A binder at this site has to satisfy two kinds of chemistry at close quarters. Exposed prolines and aromatic rings offer nonpolar surface, while a neighboring pocket mixes histidines, tyrosines and a glutamate, whose polar groups need hydrogen-bond partners once water is displaced. The target is a bacterial cupin domain-containing protein, and the binder is an antibody Fv. All structures and binding effects described here come from computation, not from experiment.

Target sequence: MDVKLKHLESIPAYRGPHAIEGIRFRPAGSALGVSAWGMNVLEIDAGCTHYPEHDHAGDGQEEVYVVLRGSARLRVGDHETELVEGDLVRVGPDTVRKILPGDRGVTVLALGGTPGKVFESSLG

Starting heavy and light variable domains: VH: QVQLVQSGGGLVQPGGSLRVSCAASGFTFSDSVMDWVRQAPGKGFEWVGRSRSKSSDFTTEYAASVRGRFTISRHTSEDLLYLELNTVKTEDTAVYFCAREGGEISDIRMIPGKDTIWGQGTMVTVSS VL: DIQMTQSPSSVSASVGDRVIITCRASQGIFKVLAWYQQKPGRAPRLLIYDASRLESGVPSRFSGRGSGTEFTLTINSLQPEDFATYYCQQDWFSETTFGGGTKVEIK

A model of the two together, with the target as the first chain:
């Protein structure tokens, strides 16, 4: 039966050379065997501002962030948008962004894919 | 052009000290994660330690075999990475390599290792 | 500590042969595994990163596969310049660890 179930906190966090104190990167897509899109869980502790400002211009990925727990501020240029539990936000590949944790930290599900790729279903 | 050029090394007596250096060019040194790795003659590789990037406040970590005896540091304005070997033992005899950890970890992409670069190596011989 | 067990320790082969080298991790490392080639007196050369991705400038006769705990490096038509020692390396855990190496020698 090709069904895989993982509890979020049972997915091991990356601890290698690029790991950042106060941040847990959990490769959820890889843990579940997802091959059709990028999917990972990012946990940022309260007070941790070390998650890098970045874009996806190099790989062309658009992203959606889903706030699973806590809150964050999403900074784009001079604009900050508050994100709370249940919020979904799309960020295009060329948009430089920084995620800043709220007072209780934040847990974010990040989803990524290539703009313009159409999901095709046999049922229409 | 990305490169790492090493210097220092040589002969040291057991219990002694020396410093080896690694000069970086062609990339933003403060953003890099830098490793020291050694290879004893005729043997495989043993990781020695790491200086993490500026985003981790340049914190260092060490293999158990050298913790408390070796120190990794940076001269960030001159793009230099140092390994200070103190209280050396004969088993510390090896070629010491510096390496810049390639790749990146991001919210949806985990591609560690891409474009990892190594210095040419520096021989350290611990002999009485 | 995580251990990386590499096999075989050596291979005698001829130009044109297919060579397969295996690496087993004592714990799961997802795909965070690299393959290196080293010639005597030289720094190691990165061949494969992220288990299966070819580093720029590396010939396509090299390929990698695997995830979790079991990984392979394949050389699909051994060339004279491929006689070297090959190492796997994991970077999932904070302590970087290497396999013991596989020396590929001319038969």
């Amino acid at each position: 039966m090709d069904v895989k179930l993982k509890h979020l906190e049972s997915i091991p966090a990356y601890r290698g050379p690029h790991a950042i104190e106060g941040i847990r990167f959990r490769p959820a897509g890889s843990a579940l065997g997802v091959s059709a899109w990028g999917m990972n869980v990012l946990e940022i502790d309260a007070g941790c501002t070390h998650y890098p400002e970045h874009d996806h211009a190099g790989d062309g990925q658009e992203e959606v962030y889903v706030v699973l727990r806590g809150s964050a501020r999403l900074r784009v240029g001079d604009h900050e948008t508050e994100l709370v539990e249940g919020d979904l936000v799309r960020v295009g590949p060329d948009t430089v962004r920084k995620i800043l944790p709220g007072d209780r930290g934040v847990t974010v599900l990040a989803l990524g894919g290539t703009p313009g790729k159409v999901f095709e279903s046999s049922l229409g | 052009q990305v490169q790492l050029v090493q210097s220092g090394g040589g002969l040291v007596q057991p219990g002694g000290s020396l410093r080896v250096s690694c000069a970086a060019s062609g990339f933003t040194f403060s953003d890099s994660v830098m490793d020291w790795v050694r290879q004893a003659p005729g043997k495989g590789f043993e990781w020695v330690g790491r200086s993490r990037s500026k985003s981790s406040d340049f914190t260092t970590e060490y293999a158990a075999s050298v913790r408390g005896r070796f120190t990794i540091s940076r001269h960030t304005s001159e793009d230099l990475l140092y390994l200070e070997l103190n209280t050396v033992k004969t088993e510390d005899t090896a070629v010491y390599f510096c390496a810049r950890e390639g790749g990146e970890i991001s919210d949806i992409r985990m591609i560690p290792g891409k474009d990892t670069i190594w210095g040419q190596g520096t021989m350290v011989t611990v002999s009485s | 500590d995580i251990q990386m067990t590499q096999s075989p320790s050596s291979v005698s082969a001829s130009v044109g042969d297919r060579v397969i080298i295996t690496c087993r991790a004592s714990q799961g490392i997802f795909k965070v595994l690299a393959w290196y080639q080293q010639k005597p007196g030289r720094a190691p050369r990165l061949l494969i990163y992220d288990a299966s991705r070819l580093e720029s400038g590396v010939p396509s006769r090299f390929s990698g596969r695997g995830s979790g705990t079991e990984f392979t490096l394949t050389i699909n038509s051994l060339q004279p310049e491929d006689f070297a020692t090959y190492y796997c390396q994991q970077d999932w855990f904070s302590e970087t660890t290497f396999g013991g190496g596989t020396k590929v020698e001319i038969k």

Residues are numbered sequentially along each chain, without an antibody numbering scheme. In the starting model, heavy CDR-H3 reaches into the pocket, while CDR-H2 and light CDR-L3 hold the target loop around P17. Each design makes one substitution in the parent sequence, meaning the best sequence so far.

Heavy I105A, in CDR-H3, leaves predicted affinity about the same. The isoleucine lies against target Y14, H18 and F25, whereas alanine only grazes H18. Giving up this much contact with rings might be expected to cost something, so the result suggests that the side chain contributes less than its position implies. The parent sequence keeps I105.

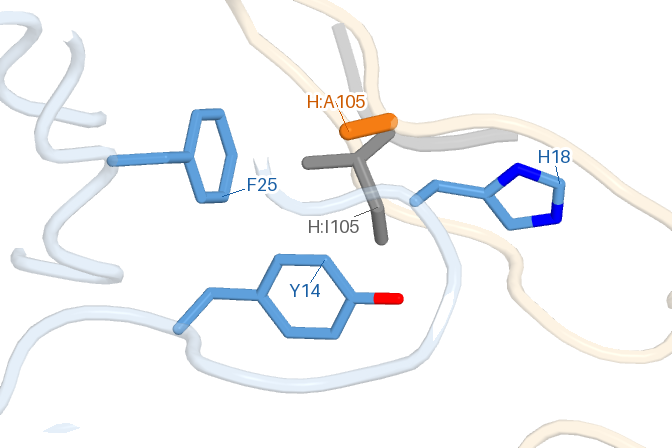
Heavy I105A beside target Y14, H18 and F25, with the old side chain in gray, the new one in orange and target residues in blue. The close-ups each come from a single predicted structure, whose polar contacts are dashed; some don't hold up in repeat predictions, and the text doesn't count them.

With heavy G103S, in the same loop, the model finds binding about as likely as before. Serine rests against target H18, which glycine hardly reaches, and the heavy E101 backbone gains a hydrogen bond to that histidine. However, heavy D107 loses its bond to target H56, and heavy E104 comes near the like-charged target D59. Gains and losses may cancel, and glycine stays.

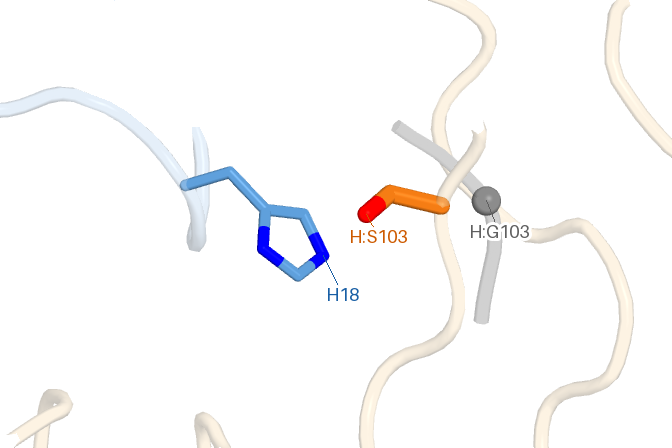
Heavy G103S next to target H18.

Heavy D57N has no clear effect on predicted binding. This CDR-H2 aspartate only brushes target H50, and the neutral asparagine makes no lasting contact with the target. A charge this peripheral probably remains surrounded by water, so removing it changes little. The substitution is set aside.

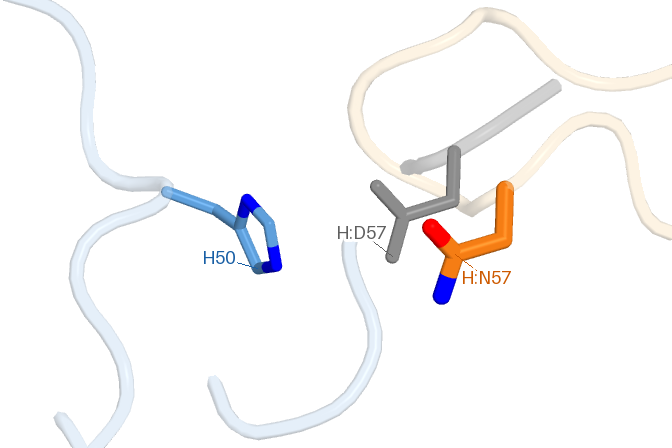
Heavy D57N near target H50.

Predicted affinity also holds steady with light D91E, in CDR-L3. Both acids lie against target P17. Glutamate keeps the charge and adds a methylene, but the extra reach finds no new partner, and the parent sequence is unchanged.

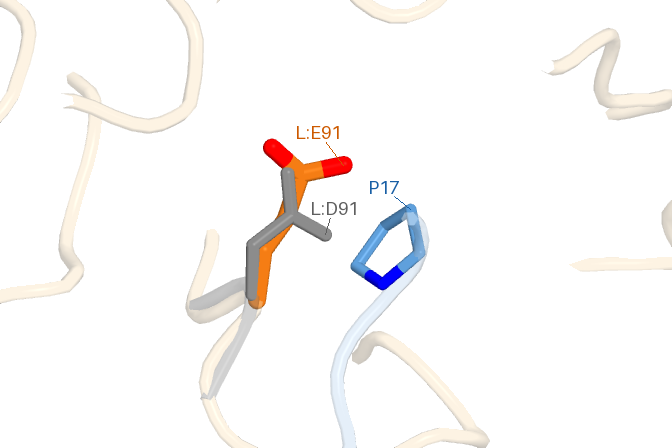
Light D91E beside target P17.

Heavy I108S, in CDR-H3, is predicted to improve binding. Isoleucine presses against target A110, L111 and G112, but also against the polar H56, Q61 and E63, to which its side chain can offer no hydrogen bond. Serine keeps the backbone bond to target N40, stays close to A110 and L111, and adds hydrogen bonds to Q61, E63 and the G112 backbone. Its neighbor, heavy D107, also settles more closely against target H54 and E63.

The likely lesson is that a hydrophobic side chain can fill a space without suiting it, and that a small hydroxyl better matches these polar groups. S108 enters the parent sequence.

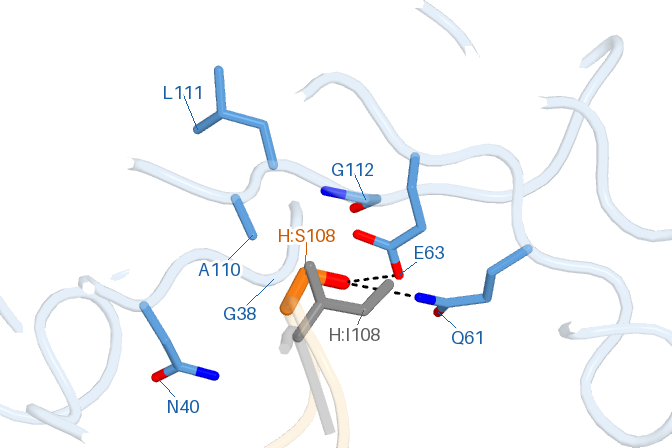
Heavy I108S among target G38, N40, Q61, E63, A110, L111 and G112.

Heavy E101F, also in CDR-H3, is predicted neither to improve nor to impair binding. Glutamate touches target P17. Phenylalanine does not keep that contact, although its backbone bonds to target H18, and heavy V33 loses touch with that histidine. Aromatic rings often stack well on proline, but proximity alone does not produce such a fit here. E101 is retained.

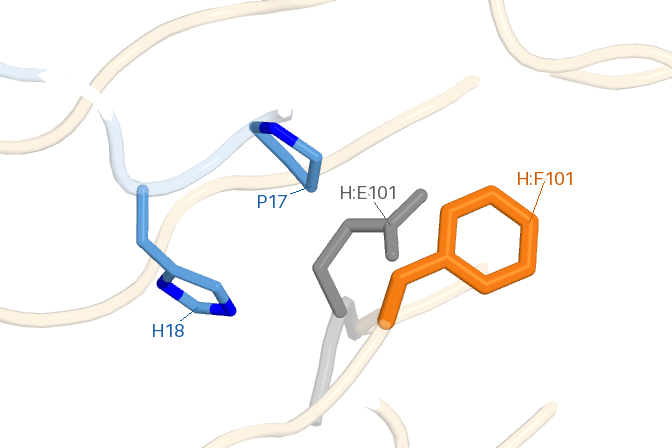
Heavy E101F near target P17 and H18.

Exchanging one cation for another with heavy R109K leaves predicted affinity essentially level. Both CDR-H3 side chains form a salt bridge with target D59, but only arginine also touches and hydrogen-bonds to target Q61. That extra bond seems dispensable. Since both residues are positive, the comparison does not test the salt bridge itself. Arginine remains.

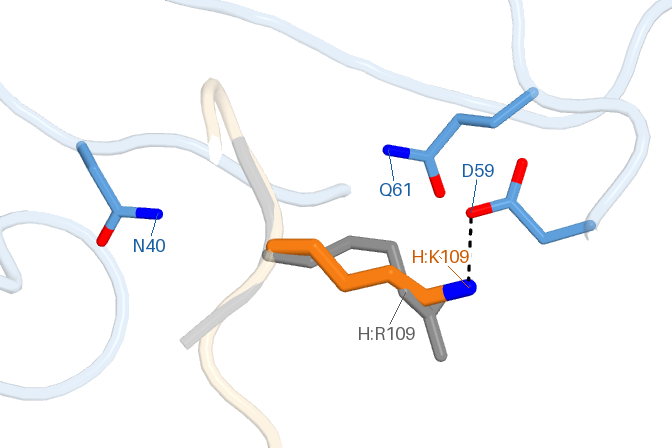
Heavy R109K with target N40, D59 and Q61.

By the model, heavy D107P is about as likely to bind as the parent sequence. In the pocket, the aspartate hydrogen-bonds to target Y51, H54, H56 and Y65, but sits close to the negative charge of target E63. Proline gives up those side-chain bonds, keeps the backbone bond to target N40 and makes nonpolar contact with L42, Y51, H54 and Y65. The loop adjusts around it, with heavy I105 leaving target Y14 and F25. Relief of repulsion and new packing may offset the losses, and proline is not adopted.

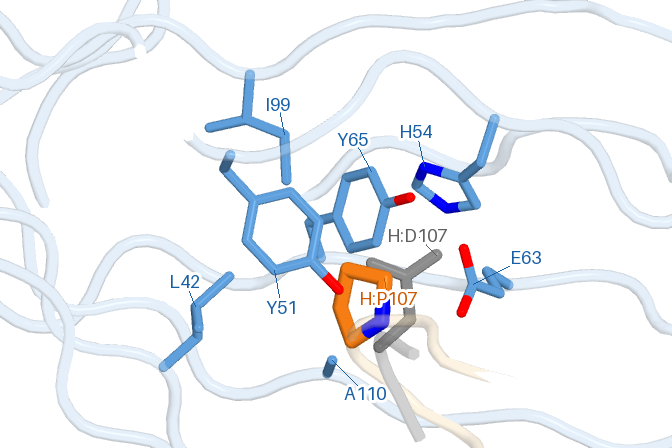
Heavy D107P among target L42, Y51, H54, E63 and Y65.

Heavy D107G removes that side chain altogether, and predicted affinity again shows little change. Only backbone bonds to target N40 and Y51 remain at this position, and heavy S108 and R109 lose their bonds to target Q61. Since glycine does about as well as proline, nonpolar packing is not needed to replace the aspartate. Its hydrogen bonds may roughly repay the cost of burying an acid near E63, and no more. The parent sequence keeps D107.

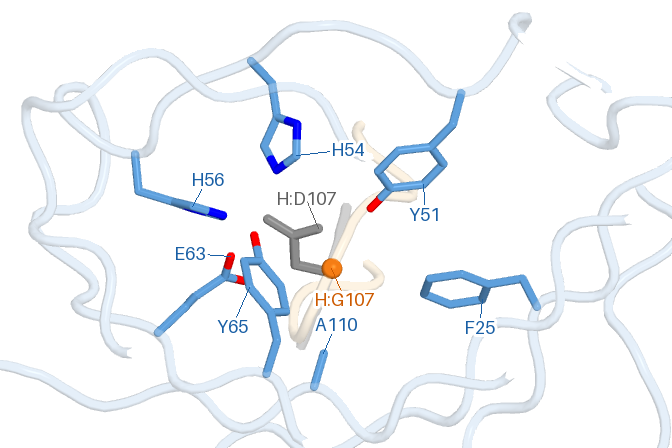
Heavy D107G with target Y51, H54, H56, E63 and Y65.

In CDR-H2, heavy S56M makes no appreciable difference to predicted binding. Serine skims target A19 and I20, while the longer methionine lies along I20 and E21. Elsewhere, heavy S108 and R109 lose their hydrogen bonds to target Q61. The added contact at the rim yields no net benefit, so serine is kept.

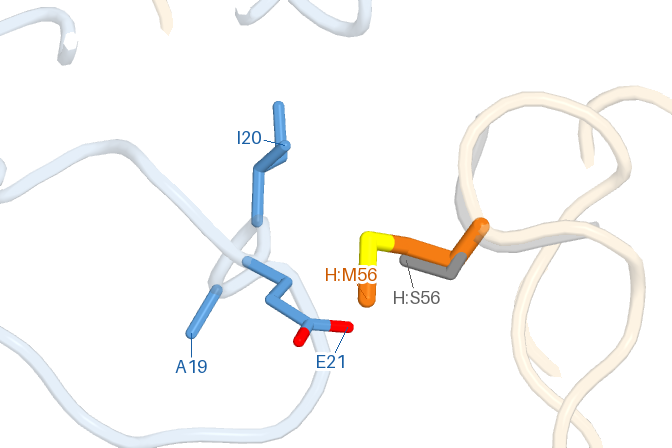
Heavy S56M beside target A19, I20 and E21.

Light F30H, in CDR-L1, comes out even with the parent sequence in modelled affinity. Either ring covers target P27, S30 and A31, and histidine adds a hydrogen bond to target S30. A bond near the edge of an interface often just replaces one to water, which may be why it adds nothing here. Phenylalanine stays.

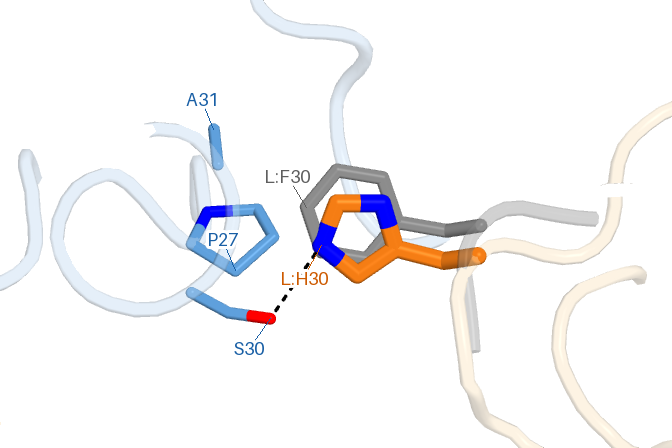
Light F30H against target P27, S30 and A31.

Binding is predicted to be much the same with heavy S55G. This CDR-H2 position hydrogen-bonds to target H50 through its backbone, and glycine does so too. The serine hydroxyl appears unnecessary, but removing it brings no advantage, and the substitution is dropped.

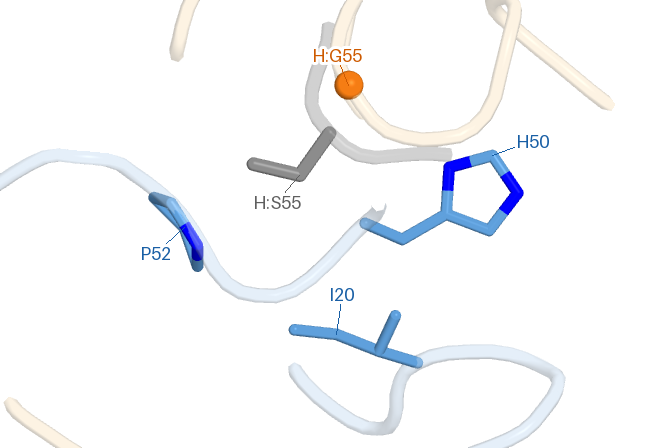
Heavy S55G near target I20, H50 and P52.

Heavy P112F, in CDR-H3, does not noticeably move predicted affinity. Proline has no persistent target contact, whereas phenylalanine reaches target Y14, and heavy S106 gains a hydrogen bond to target H56. The contacts do not explain why these additions fail to help. P112 is retained.

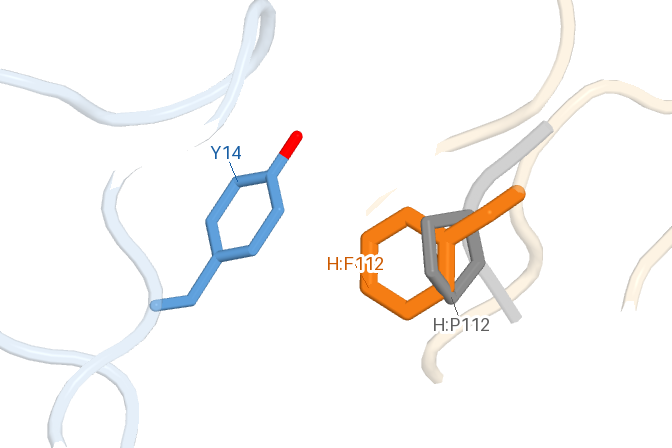
Heavy P112F beside target Y14.

Predicted affinity increases with heavy M110F. Methionine and phenylalanine at this CDR-H3 position touch the same target residues, Y14, F25 and P27, while heavy S108 loses its bond to target Q61 and its contact with A110. The identity of the partners therefore does not account for the gain. Plausibly, a flat, rigid ring fits this aromatic and proline surface more closely than a flexible thioether and gives up less freedom on binding. F110 joins S108 in the parent sequence.

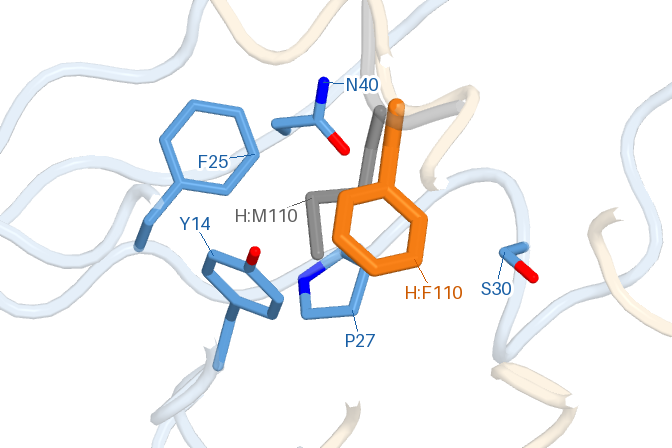
Heavy M110F with target Y14, F25, P27, S30 and N40.

Heavy S106I is more likely to bind than the parent sequence, by the model. The CDR-H3 serine makes only glancing contact with target F25, Y51, H54 and H56. Isoleucine sits firmly against Y51, P52 and H54, whose rings offer surfaces that a branched hydrocarbon can cover.

This is the reverse of the exchange at heavy 108, just two residues away. There isoleucine meets polar groups that appear to need partners, while here it seems to fill space that serine leaves unused. I106 is carried forward.

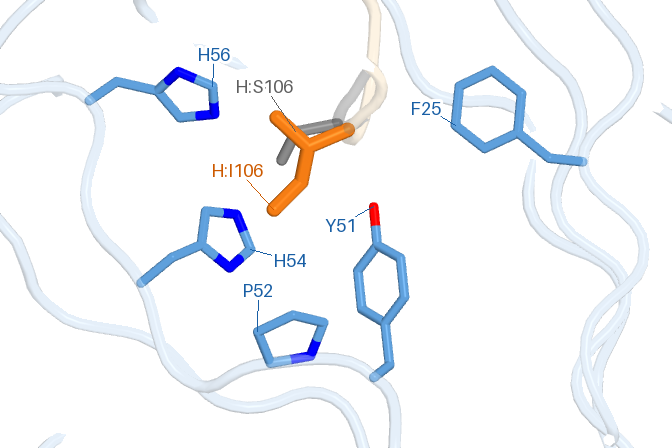
Heavy S106I among target F25, Y51, P52, H54 and H56.

Light F93V leaves the predicted likelihood of binding about where it was. Phenylalanine makes only marginal contact with target R15 and G16, and valine is similarly loose, also brushing P17. In this part of CDR-L3, the flanking light W92 and S94 supply the close contacts, so the size of the residue between them seems to matter little. F93 remains.

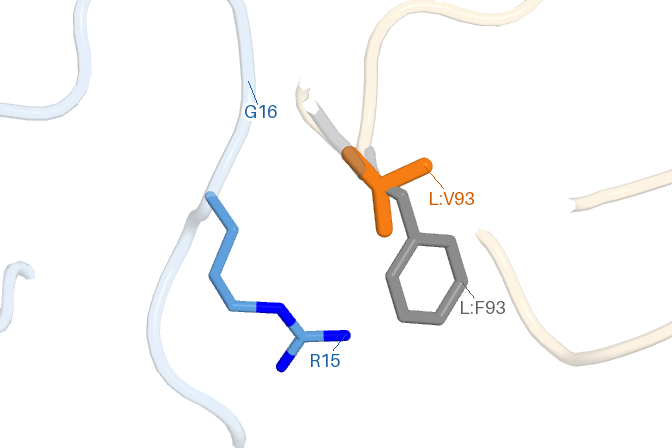
Light F93V near target R15 and G16.

Heavy S56M, now in a parent sequence that also carries heavy F110 and I106, again leaves predicted affinity about the same. Methionine reaches target I20, E21 and H50, where serine only skims A19 and I20. Meanwhile, heavy R52 loses its bonds to the backbone of target G16 and P17, along with its contact with the proline. In both backgrounds, new rim contacts come with losses elsewhere, and serine stays.

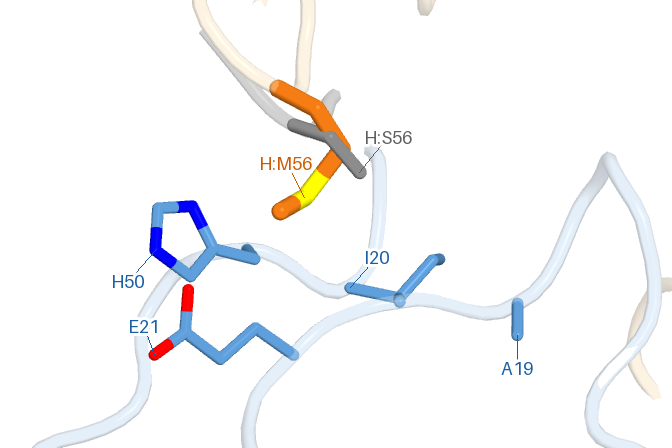
Heavy S56M with target A19, I20, E21 and H50.

The best design overall combines heavy I108S, M110F and S106I, all in CDR-H3, with an unchanged light chain. It is predicted to bind far better than the starting antibody, and its modelled interface is a confident one.

Final sequences: VH: QVQLVQSGGGLVQPGGSLRVSCAASGFTFSDSVMDWVRQAPGKGFEWVGRSRSKSSDFTTEYAASVRGRFTISRHTSEDLLYLELNTVKTEDTAVYFCAREGGEIIDSRFIPGKDTIWGQGTMVTVSS VL: DIQMTQSPSSVSASVGDRVIITCRASQGIFKVLAWYQQKPGRAPRLLIYDASRLESGVPSRFSGRGSGTEFTLTINSLQPEDFATYYCQQDWFSETTFGGGTKVEIK

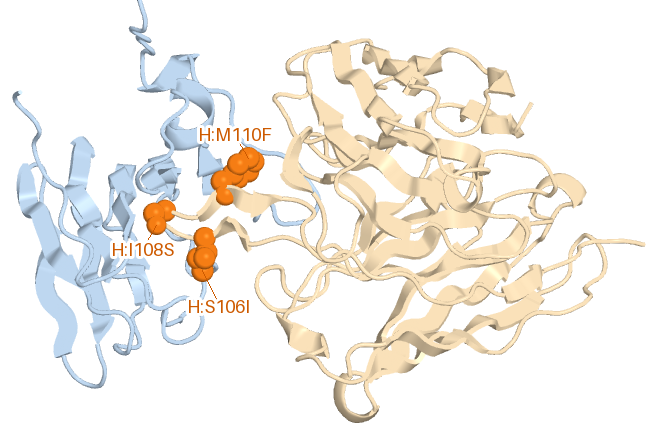
The whole final complex, with the target in pale blue, the binder in pale orange and side chains that differ from the start as orange spheres.

For this target, the predictions favor a CDR-H3 whose side chains match their immediate surroundings. Heavy 106 does better with a branched hydrophobic residue against target Y51, P52 and H54. Heavy 108 does better with a small hydroxyl residue that can bond to target E63 and the G112 backbone. Heavy 110 does better with an aromatic ring against target Y14, F25 and P27. Between them, heavy 107 tolerates very different side chains while keeping its backbone bond to target N40, and either arginine or lysine at heavy 109 pairs with target D59.

Around this core, the final model holds the target loop from P12 to A19 through the side chains of heavy R52 and light W92, and through backbone bonds from heavy G102 and light S94. These positions are never varied, so the case for keeping them rests on structure alone.

The predictions argue against isoleucine in the polar surroundings of heavy 108, and against leaving the ring surfaces beside heavy 106 uncovered. They give no reason to add bulk at heavy 56, 101 or 112, or a hydrogen bond at light 30. What they favor is a chemical fit at heavy 106, 108 and 110, with little reward for extra contact at the rim.